The target is a DUF4304 domain-containing protein from Acetobacteraceae.

Target sequence: MGRTTELRRAVADAFVPVAEAAGFRPDHRRMPTTLTFRRSVGGQVQILEIQWEKYGRPRFVLDYGACPGGGFAIDGRVFPPEEVFAGWLPASGRLKPGRGLGPGAWFRQDRPLLQRLLGRGALRPATEVAAELVALFPEVLRALDDGVRGPHITPLQP

Starting binder sequence: NKEELEEEIIKIIAKLMARFIGDEEKAYKVVKRLIEEEGASIKDVLVTLYKLMKKYGFSEEERELYKEAVKLYFEMEAQ

Structure prediction before any mutation:
Amino acid sequence: MGRTTELRRAVADAFVPVAEAAGFRPDHRRMPTTLTFRRSVGGQVQILEIQWEKYGRPRFVLDYGACPGGGFAIDGRVFPPEEVFAGWLPASGRLKPGRGLGPGAWFRQDRPLLQRLLGRGALRPATEVAAELVALFPEVLRALDDGVRGPHITPLQP
Amino acid sequence: NKEELEEEIIKIIAKLMARFIGDEEKAYKVVKRLIEEEGASIKDVLVTLYKLMKKYGFSEEERELYKEAVKLYFEMEAQ
């Protein structure tokens, strides 16, 4: 918990204004594992979903998707946009700086095990990691606006 | 409480995964280890289950279990 407090604050300070400038509003609910944003565009509710690492390691990804304005239907039940996971949605994706599966490829302050064993175990500054999110975020906007997935986006749904 | 909701969700996920893992008891052990020991996100597991539902089809009972797991997830996160 305390290990991620600085990173969560840095991400909020750096990214929330950027998301808001693009028209996204943060969710009012305080959820311990996610920070979610929504904007209404052309009959859709577009969703940004920052997913924190479960055990409080200083790592995260950003998921995105576009939900119909009335909600997303799974087998006859309509989930309102406030109860929709981005990863359910057609053409949804995950923004992360690395390509591998798992948290090793996520935005992260902690260094890979090999680097730690070589004496490079110091955490990256939280502001550096938050700036990395901000720098890559235009790929998400292009995906939502134009359907073009950049090199740091892994598809969640086709 | 949050721990009780998490345990209920794990049990439901295990029921849904049983057809792929072998049986429900084995599925429970695998799912519980993935979430509690390996740190897998419950949200990501639920998204993966959604993908399996789309690909392989689930029965009406399995679809209701999935909806219940999603409901419990949002309840757990609201605490």

All structures and binding outcomes here are computed predictions, not assay results.

The first step, Y73V, gave a loss in predicted affinity relative to the starting design. Tyr73, on the binder's fourth helix, had hydrogen-bonded to the target's Thr33 and rested against its Phe85. Valine has no hydroxyl and much less reach, which may explain the loss, although the variant could not be placed reliably on the target.

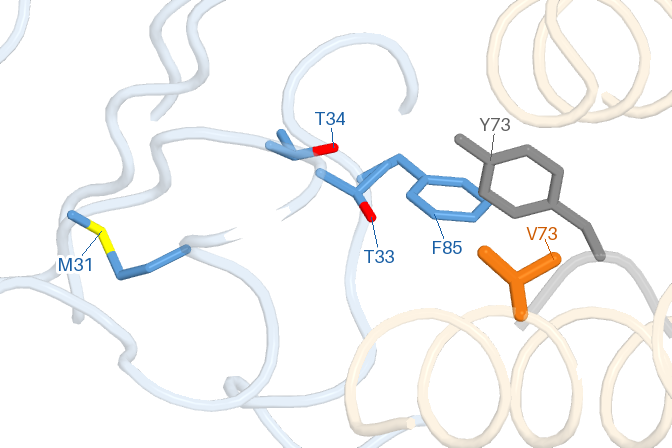
Y73V beside the target's Met31, Thr33, Thr34 and Phe85, with the old side chain gray, the new one orange and target residues blue. In every panel, a dashed line is a polar contact in that particular model; the text follows the consensus of the predictions, so the two can differ.

Y50I with K54L, both in the third helix, was predicted to impair binding. The binder's Tyr50 had lain against the target's Phe72, Ile74 and Trp88, and its Lys54 had hydrogen-bonded to the target's Gln157. Isoleucine lacks the broad face that suits such an aromatic patch, and a leucine side chain cannot hydrogen-bond. With no dependable model of the complex, either could have been responsible.

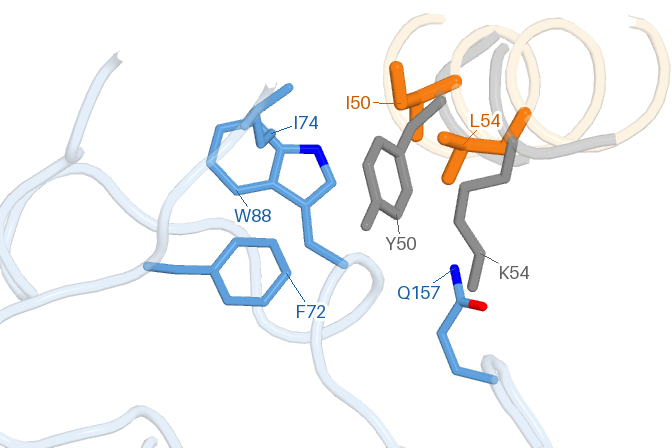
Y50I and K54L laid onto the earlier design's pose, with the target's Phe72, Ile74, Trp88 and Gln157.

For K43R with Y66F, the predicted verdict was unfavorable. Lys43, in the third helix, had formed salt bridges with the target's Glu49 and Asp63, hydrogen-bonded to Gln51 and touched Phe85. Tyr66, in the fourth, had both leaned on and hydrogen-bonded to the target's Trp88. Arginine kept the charge, whereas phenylalanine gave up the hydroxyl, making Y66F the chemical suspect, but the binding mode was too uncertain to tell.

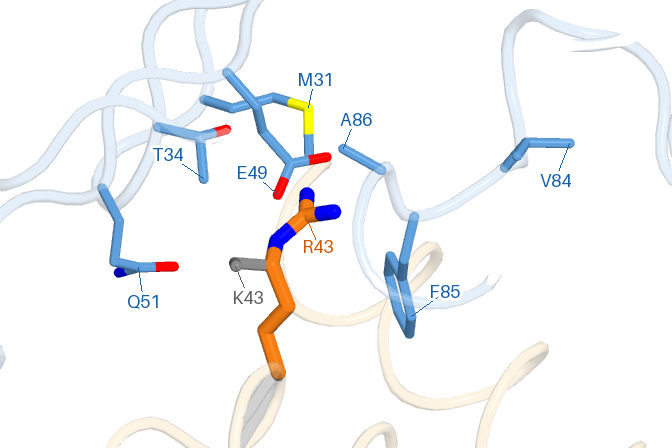
K43R laid onto the earlier design's pose, with target residues including Glu49, Gln51 and Phe85.

Pairing K2R with I35Y was favorable in the prediction, and this became the best design so far. Position 2, in the first helix, only grazed the target near Pro32 with either side chain. Position 35, in the second, kept its backbone hydrogen bonds to the target's Lys54 and Tyr55, and the new ring also lay against that lysine. However, the binder's Glu6 lost its salt bridge to the same lysine, and its Lys43 lost touch with the target's Gln51, so the contacts offered no clear explanation.

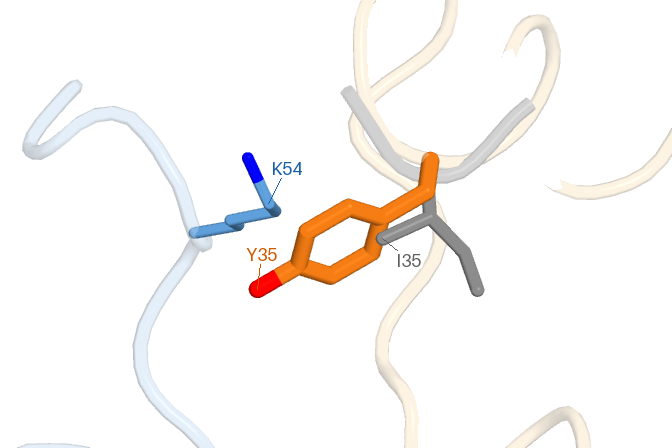
I35Y beside the target's Lys54.

The next step, K43R with K67Y, brought a large gain in predicted affinity, and both mutations were carried forward. Arg43 kept the salt bridge to the target's Glu49 and the packing on Phe85, and restored contact with Gln51. In the fourth helix, Lys67 had been lying against the target's Arg77, an awkward neighbor for another positive charge. Tyr67 packed against both Arg77 and Phe79 and hydrogen-bonded to the backbone of the target's Ile74, while the binder's Val70 reached Phe85. A neutral ring with a polar tip plausibly suited that site better, though the credit belonged to the pair.

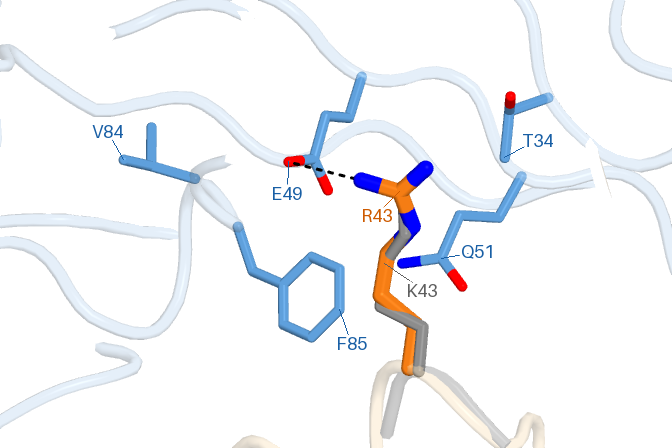
K43R with the target's Thr34, Glu49, Gln51, Val84 and Phe85.

Y66I with E77K was computed to weaken binding a great deal. Isoleucine removed the ring and hydroxyl with which Tyr66 had engaged the target's Trp88. Glu77, near the end of the fourth helix, had nestled against the target's Met31, Pro32 and Thr33, hydrogen-bonding to both the backbone and side chain of the threonine. Lysine cannot accept hydrogen bonds as a carboxylate does. No trustworthy pose emerged to show which change mattered more.

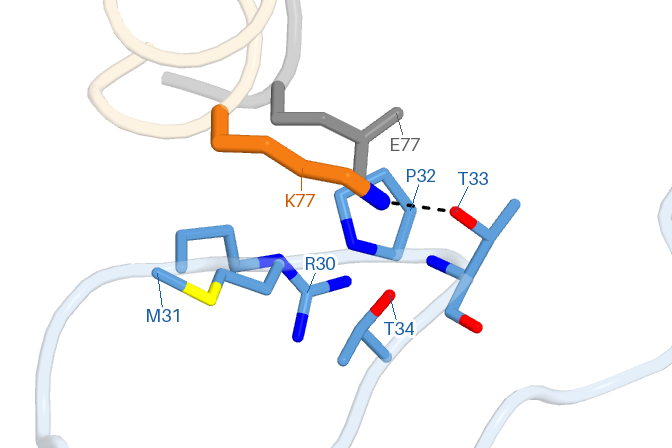
E77K beside the target's Arg30, Met31, Pro32, Thr33 and Thr34.

The computed verdict on V70T with E77D was strongly unfavorable. Thr70 still touched the target's Phe85 and Trp88, but put a hydroxyl against rings that valine had met with hydrocarbon. The shorter Asp77 left the target's Met31 to Thr33 stretch, instead forming a salt bridge with Arg30 and a hydrogen bond with Thr34. The binder's Phe74 also exchanged the target's Met31 for Val84. The new interactions, including a salt bridge from the binder's Glu64 to the target's Arg77, apparently did not compensate.

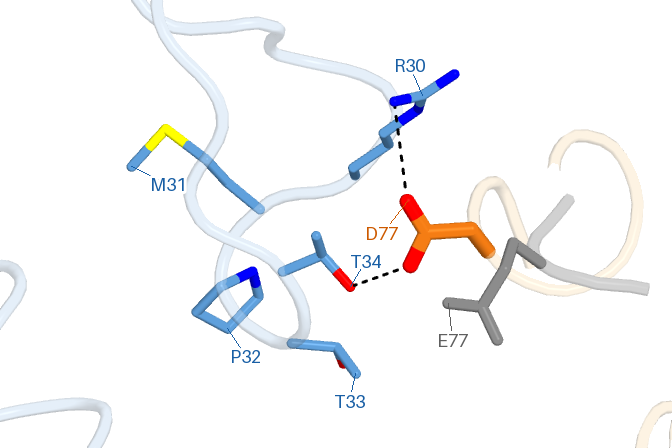
E77D with the target's segment from Arg30 to Thr34.

R43E with Y66F came out heavily unfavorable in the prediction, without a reliable docking position. Arg43 had paired with the target's Glu49, so a glutamate there would be expected to turn attraction into repulsion. Phe66 again lacked the hydroxyl for bonding to the target's Trp88, and the two effects could not be separated.

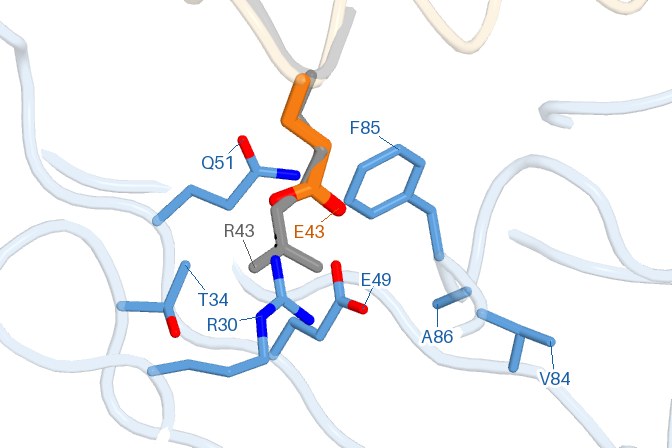
R43E with target residues including Glu49, Gln51 and Phe85.

I42V alone produced a gain in predicted affinity and was kept. Neither side chain at this third-helix position made lasting contact with the target. Elsewhere, the binder's loop residue Phe58 settled against the target's Ile74 and Asp75, and Tyr67 gained a hydrogen bond to the Asp75 backbone, while Val70 let go of the target's Phe85. Trimming a methyl group may have adjusted how the binder's helices sat together, an indirect benefit.

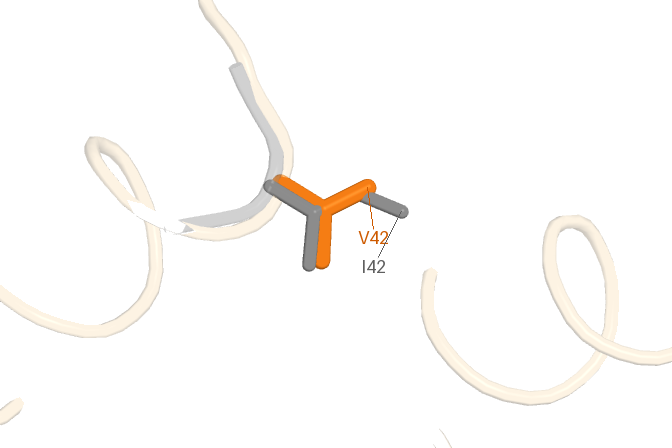
I42V, with no target residue close enough to be drawn.

A18K with Y35I was predicted to improve binding, and this variant became the best design so far. Position 18, in the first helix, stayed clear of the target. Restoring Ile35 gave up the packing on the target's Lys54 but retained the backbone hydrogen bonds to Lys54 and Tyr55, so the tyrosine was evidently dispensable. The binder's Arg63 gained a salt bridge to the target's Asp75, which may have helped, though neither mutation could be tied to it individually.

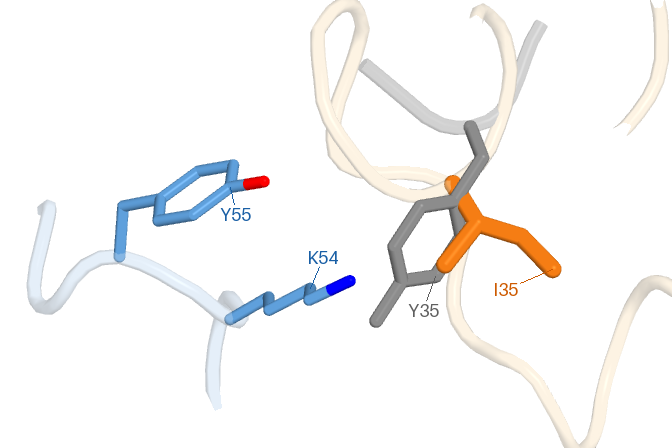
Y35I beside the target's Lys54 and Tyr55.

For R43V with K54L, the modelled verdict was sharply unfavorable. Val43 touched the target's Gln51 and Phe85 but had no charge to offer Glu49. The binder's Leu54 merely brushed the target's Gln157, to which lysine had hydrogen-bonded. Phe58 also came away from the target's Ile74 and Asp75, and Tyr67 lost its bond to the Asp75 backbone. Hydrophobic contact seemed a poor substitute for the polar pairings.

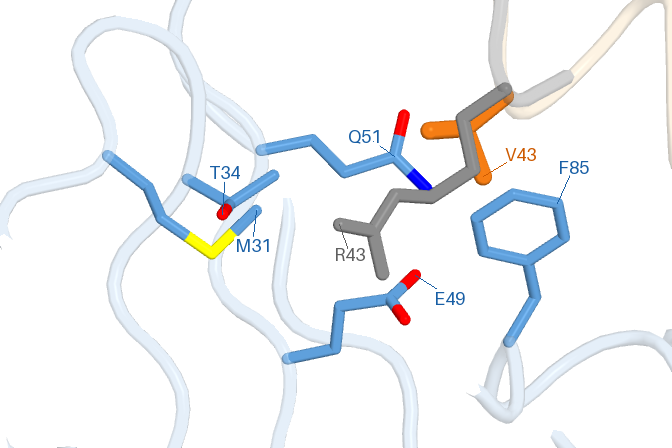
R43V with the target's Met31, Thr34, Glu49, Gln51 and Phe85.

I35L with Y50P was predicted to be highly unfavorable, and the complex could not be modelled with confidence. Ile35 had bonded to the target through its backbone, which leucine could in principle do too. Proline was the likelier problem, since it removed the ring that covered the target's Phe72, Ile74 and Trp88 and would be expected to distort the third helix.

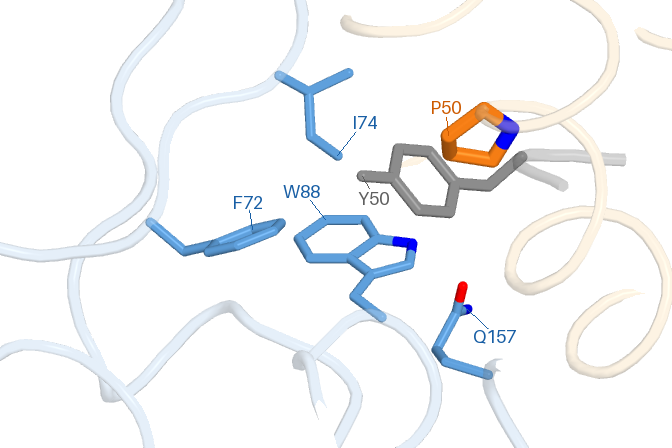
Y50P with the target's Phe72, Ile74, Trp88 and Gln157.

Combining E6Y with A40V led to a loss in predicted affinity. Glu6, in the first helix, had formed a salt bridge with the target's Lys54, which the neutral Tyr6 scarcely reached. Loop residue Ala40 had only skimmed that lysine, and Val40 made no persistent contact. The binder's Ile35 now packed on the lysine instead of hydrogen-bonding to it, and Phe58 left the target's Ile74 and Asp75. Losing the charge pair was a plausible contributor.

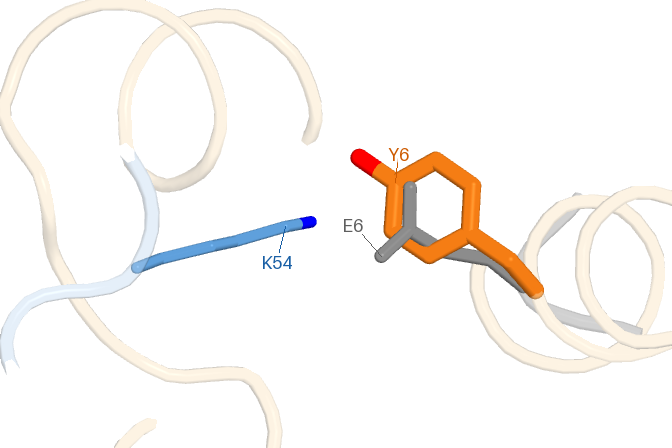
E6Y beside the target's Lys54.

V70A with Y73L was predicted to impair binding severely. Val70 had spanned the target's Phe79 and Trp88, whereas alanine reached only Trp88. Leu73 still touched the target's Phe85, but without an aromatic face. Farther away, the binder's Ile35 and Glu36 lost their backbone hydrogen bonds to the target's Lys54 and Tyr55 loop, and Arg43 came close to the like-charged Arg30 of the target. Shrinking these fourth-helix side chains may have shifted the whole binder.

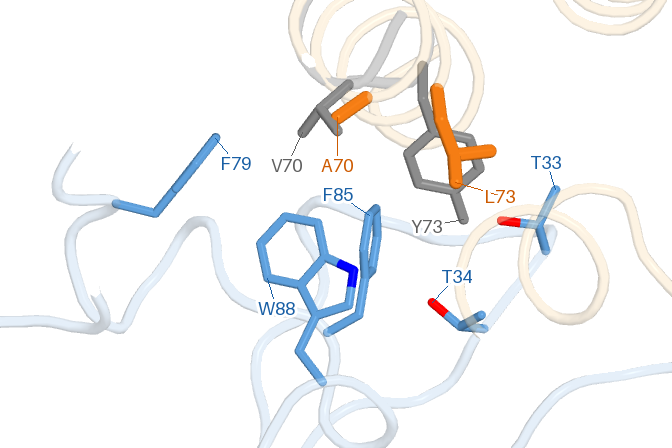
V70A and Y73L with the target's Thr33, Thr34, Phe79, Phe85 and Trp88.

The predicted verdict on A40E with R63Q was strongly unfavorable. Glu40, like alanine, hardly touched the target's Lys54 and formed no salt bridge. In the fourth helix, Gln63 still lay against the target's Asp75, but offered a neutral hydrogen bond in place of arginine's salt bridge. Phe58 again lost the target's Ile74 and Asp75, suggesting a looser hold on that region.

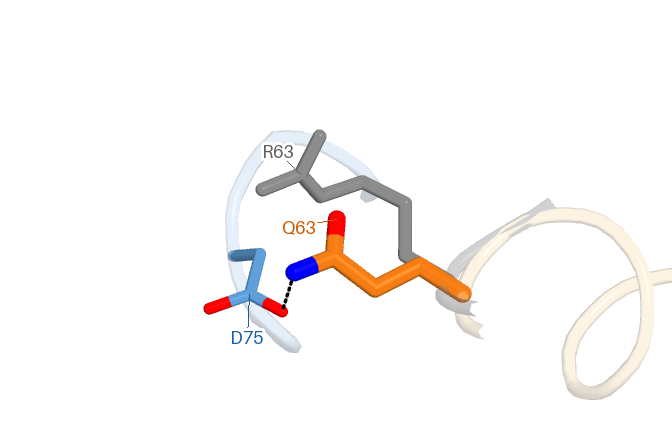
R63Q beside the target's Asp75.

E6L with E77K was markedly unfavorable in the prediction. Leu6 lost the salt bridge to the target's Lys54. Lys77 abandoned the target's Pro32 and Thr33, finding a salt bridge with Asp27 and hydrogen bonds with Thr36 and the Arg30 backbone, but sitting near the positive Arg29 and Arg38. The backbone bonds from the binder's Ile35 and Glu36 disappeared, and its Glu38 took over at the target's Tyr55. The interface had rearranged, apparently into a poorer fit.

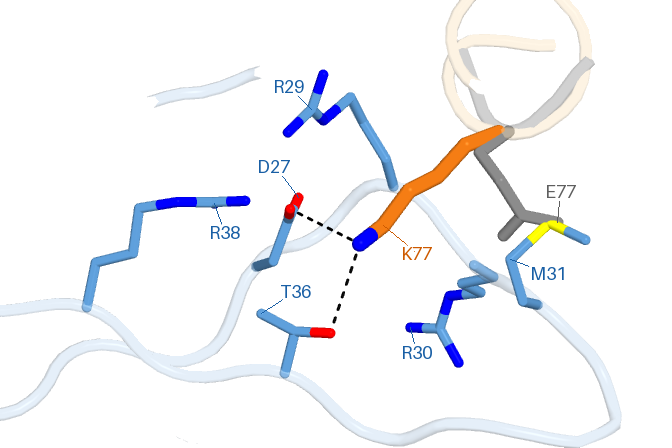
E77K with the old binder laid onto the new pose, showing target residues including Asp27, Arg29, Arg30 and Arg38.

The best design overall was the one reached with A18K and Y35I, which differed from the start by K2R, A18K, I42V, K43R and K67Y. Its interface was modelled with confidence, and it was predicted to bind far better than the starting design.

Final binder sequence: NREELEEEIIKIIAKLMKRFIGDEEKAYKVVKRLIEEEGASVRDVLVTLYKLMKKYGFSEEERELYYEAVKLYFEMEAQ

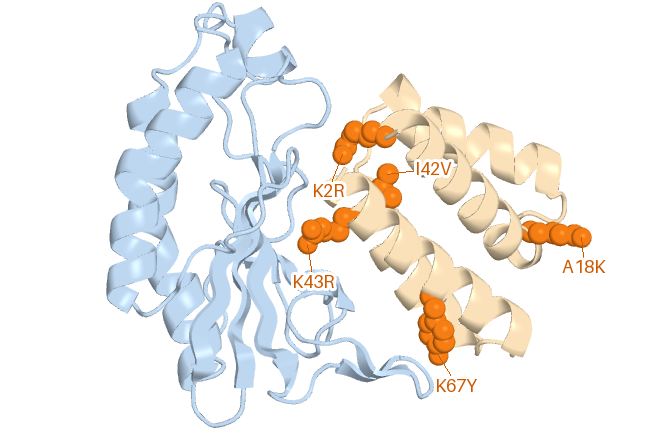
The whole final complex, with the target pale blue, the binder pale orange and side chains that differ from the start as orange spheres.

Taken together, the predictions favored a binder whose third and fourth helices covered the target's aromatic residues. That meant Tyr50 against the target's Phe72, Ile74 and Trp88, Tyr66 hydrogen-bonded to Trp88, and Tyr67 against Arg77 and Phe79 while bonding to nearby backbone. It also meant a nonpolar Val70 over the target's Phe79 and Trp88, and Tyr73 against Phe85. The binder's Leu46, Val47, Phe58 and Phe74 added packing but were never mutated, and the smaller valine was preferred at position 42, away from the target.

Around this core, the predictions favored matched polar partners: the binder's Arg43 for the target's Glu49, Arg63 for Asp75, Glu6 for the target's Lys54, the binder's Lys54 for Gln157, and a full-length Glu77 for Thr33. Position 35 appeared to need mainly a well-placed backbone. The changes to avoid were shrinking the core side chains or making Val70 polar, removing the Tyr66 hydroxyl, putting proline in the third helix, and neutralizing or reversing those charges. Most of these preferences were inferred from paired mutations, so they are less certain for any single position.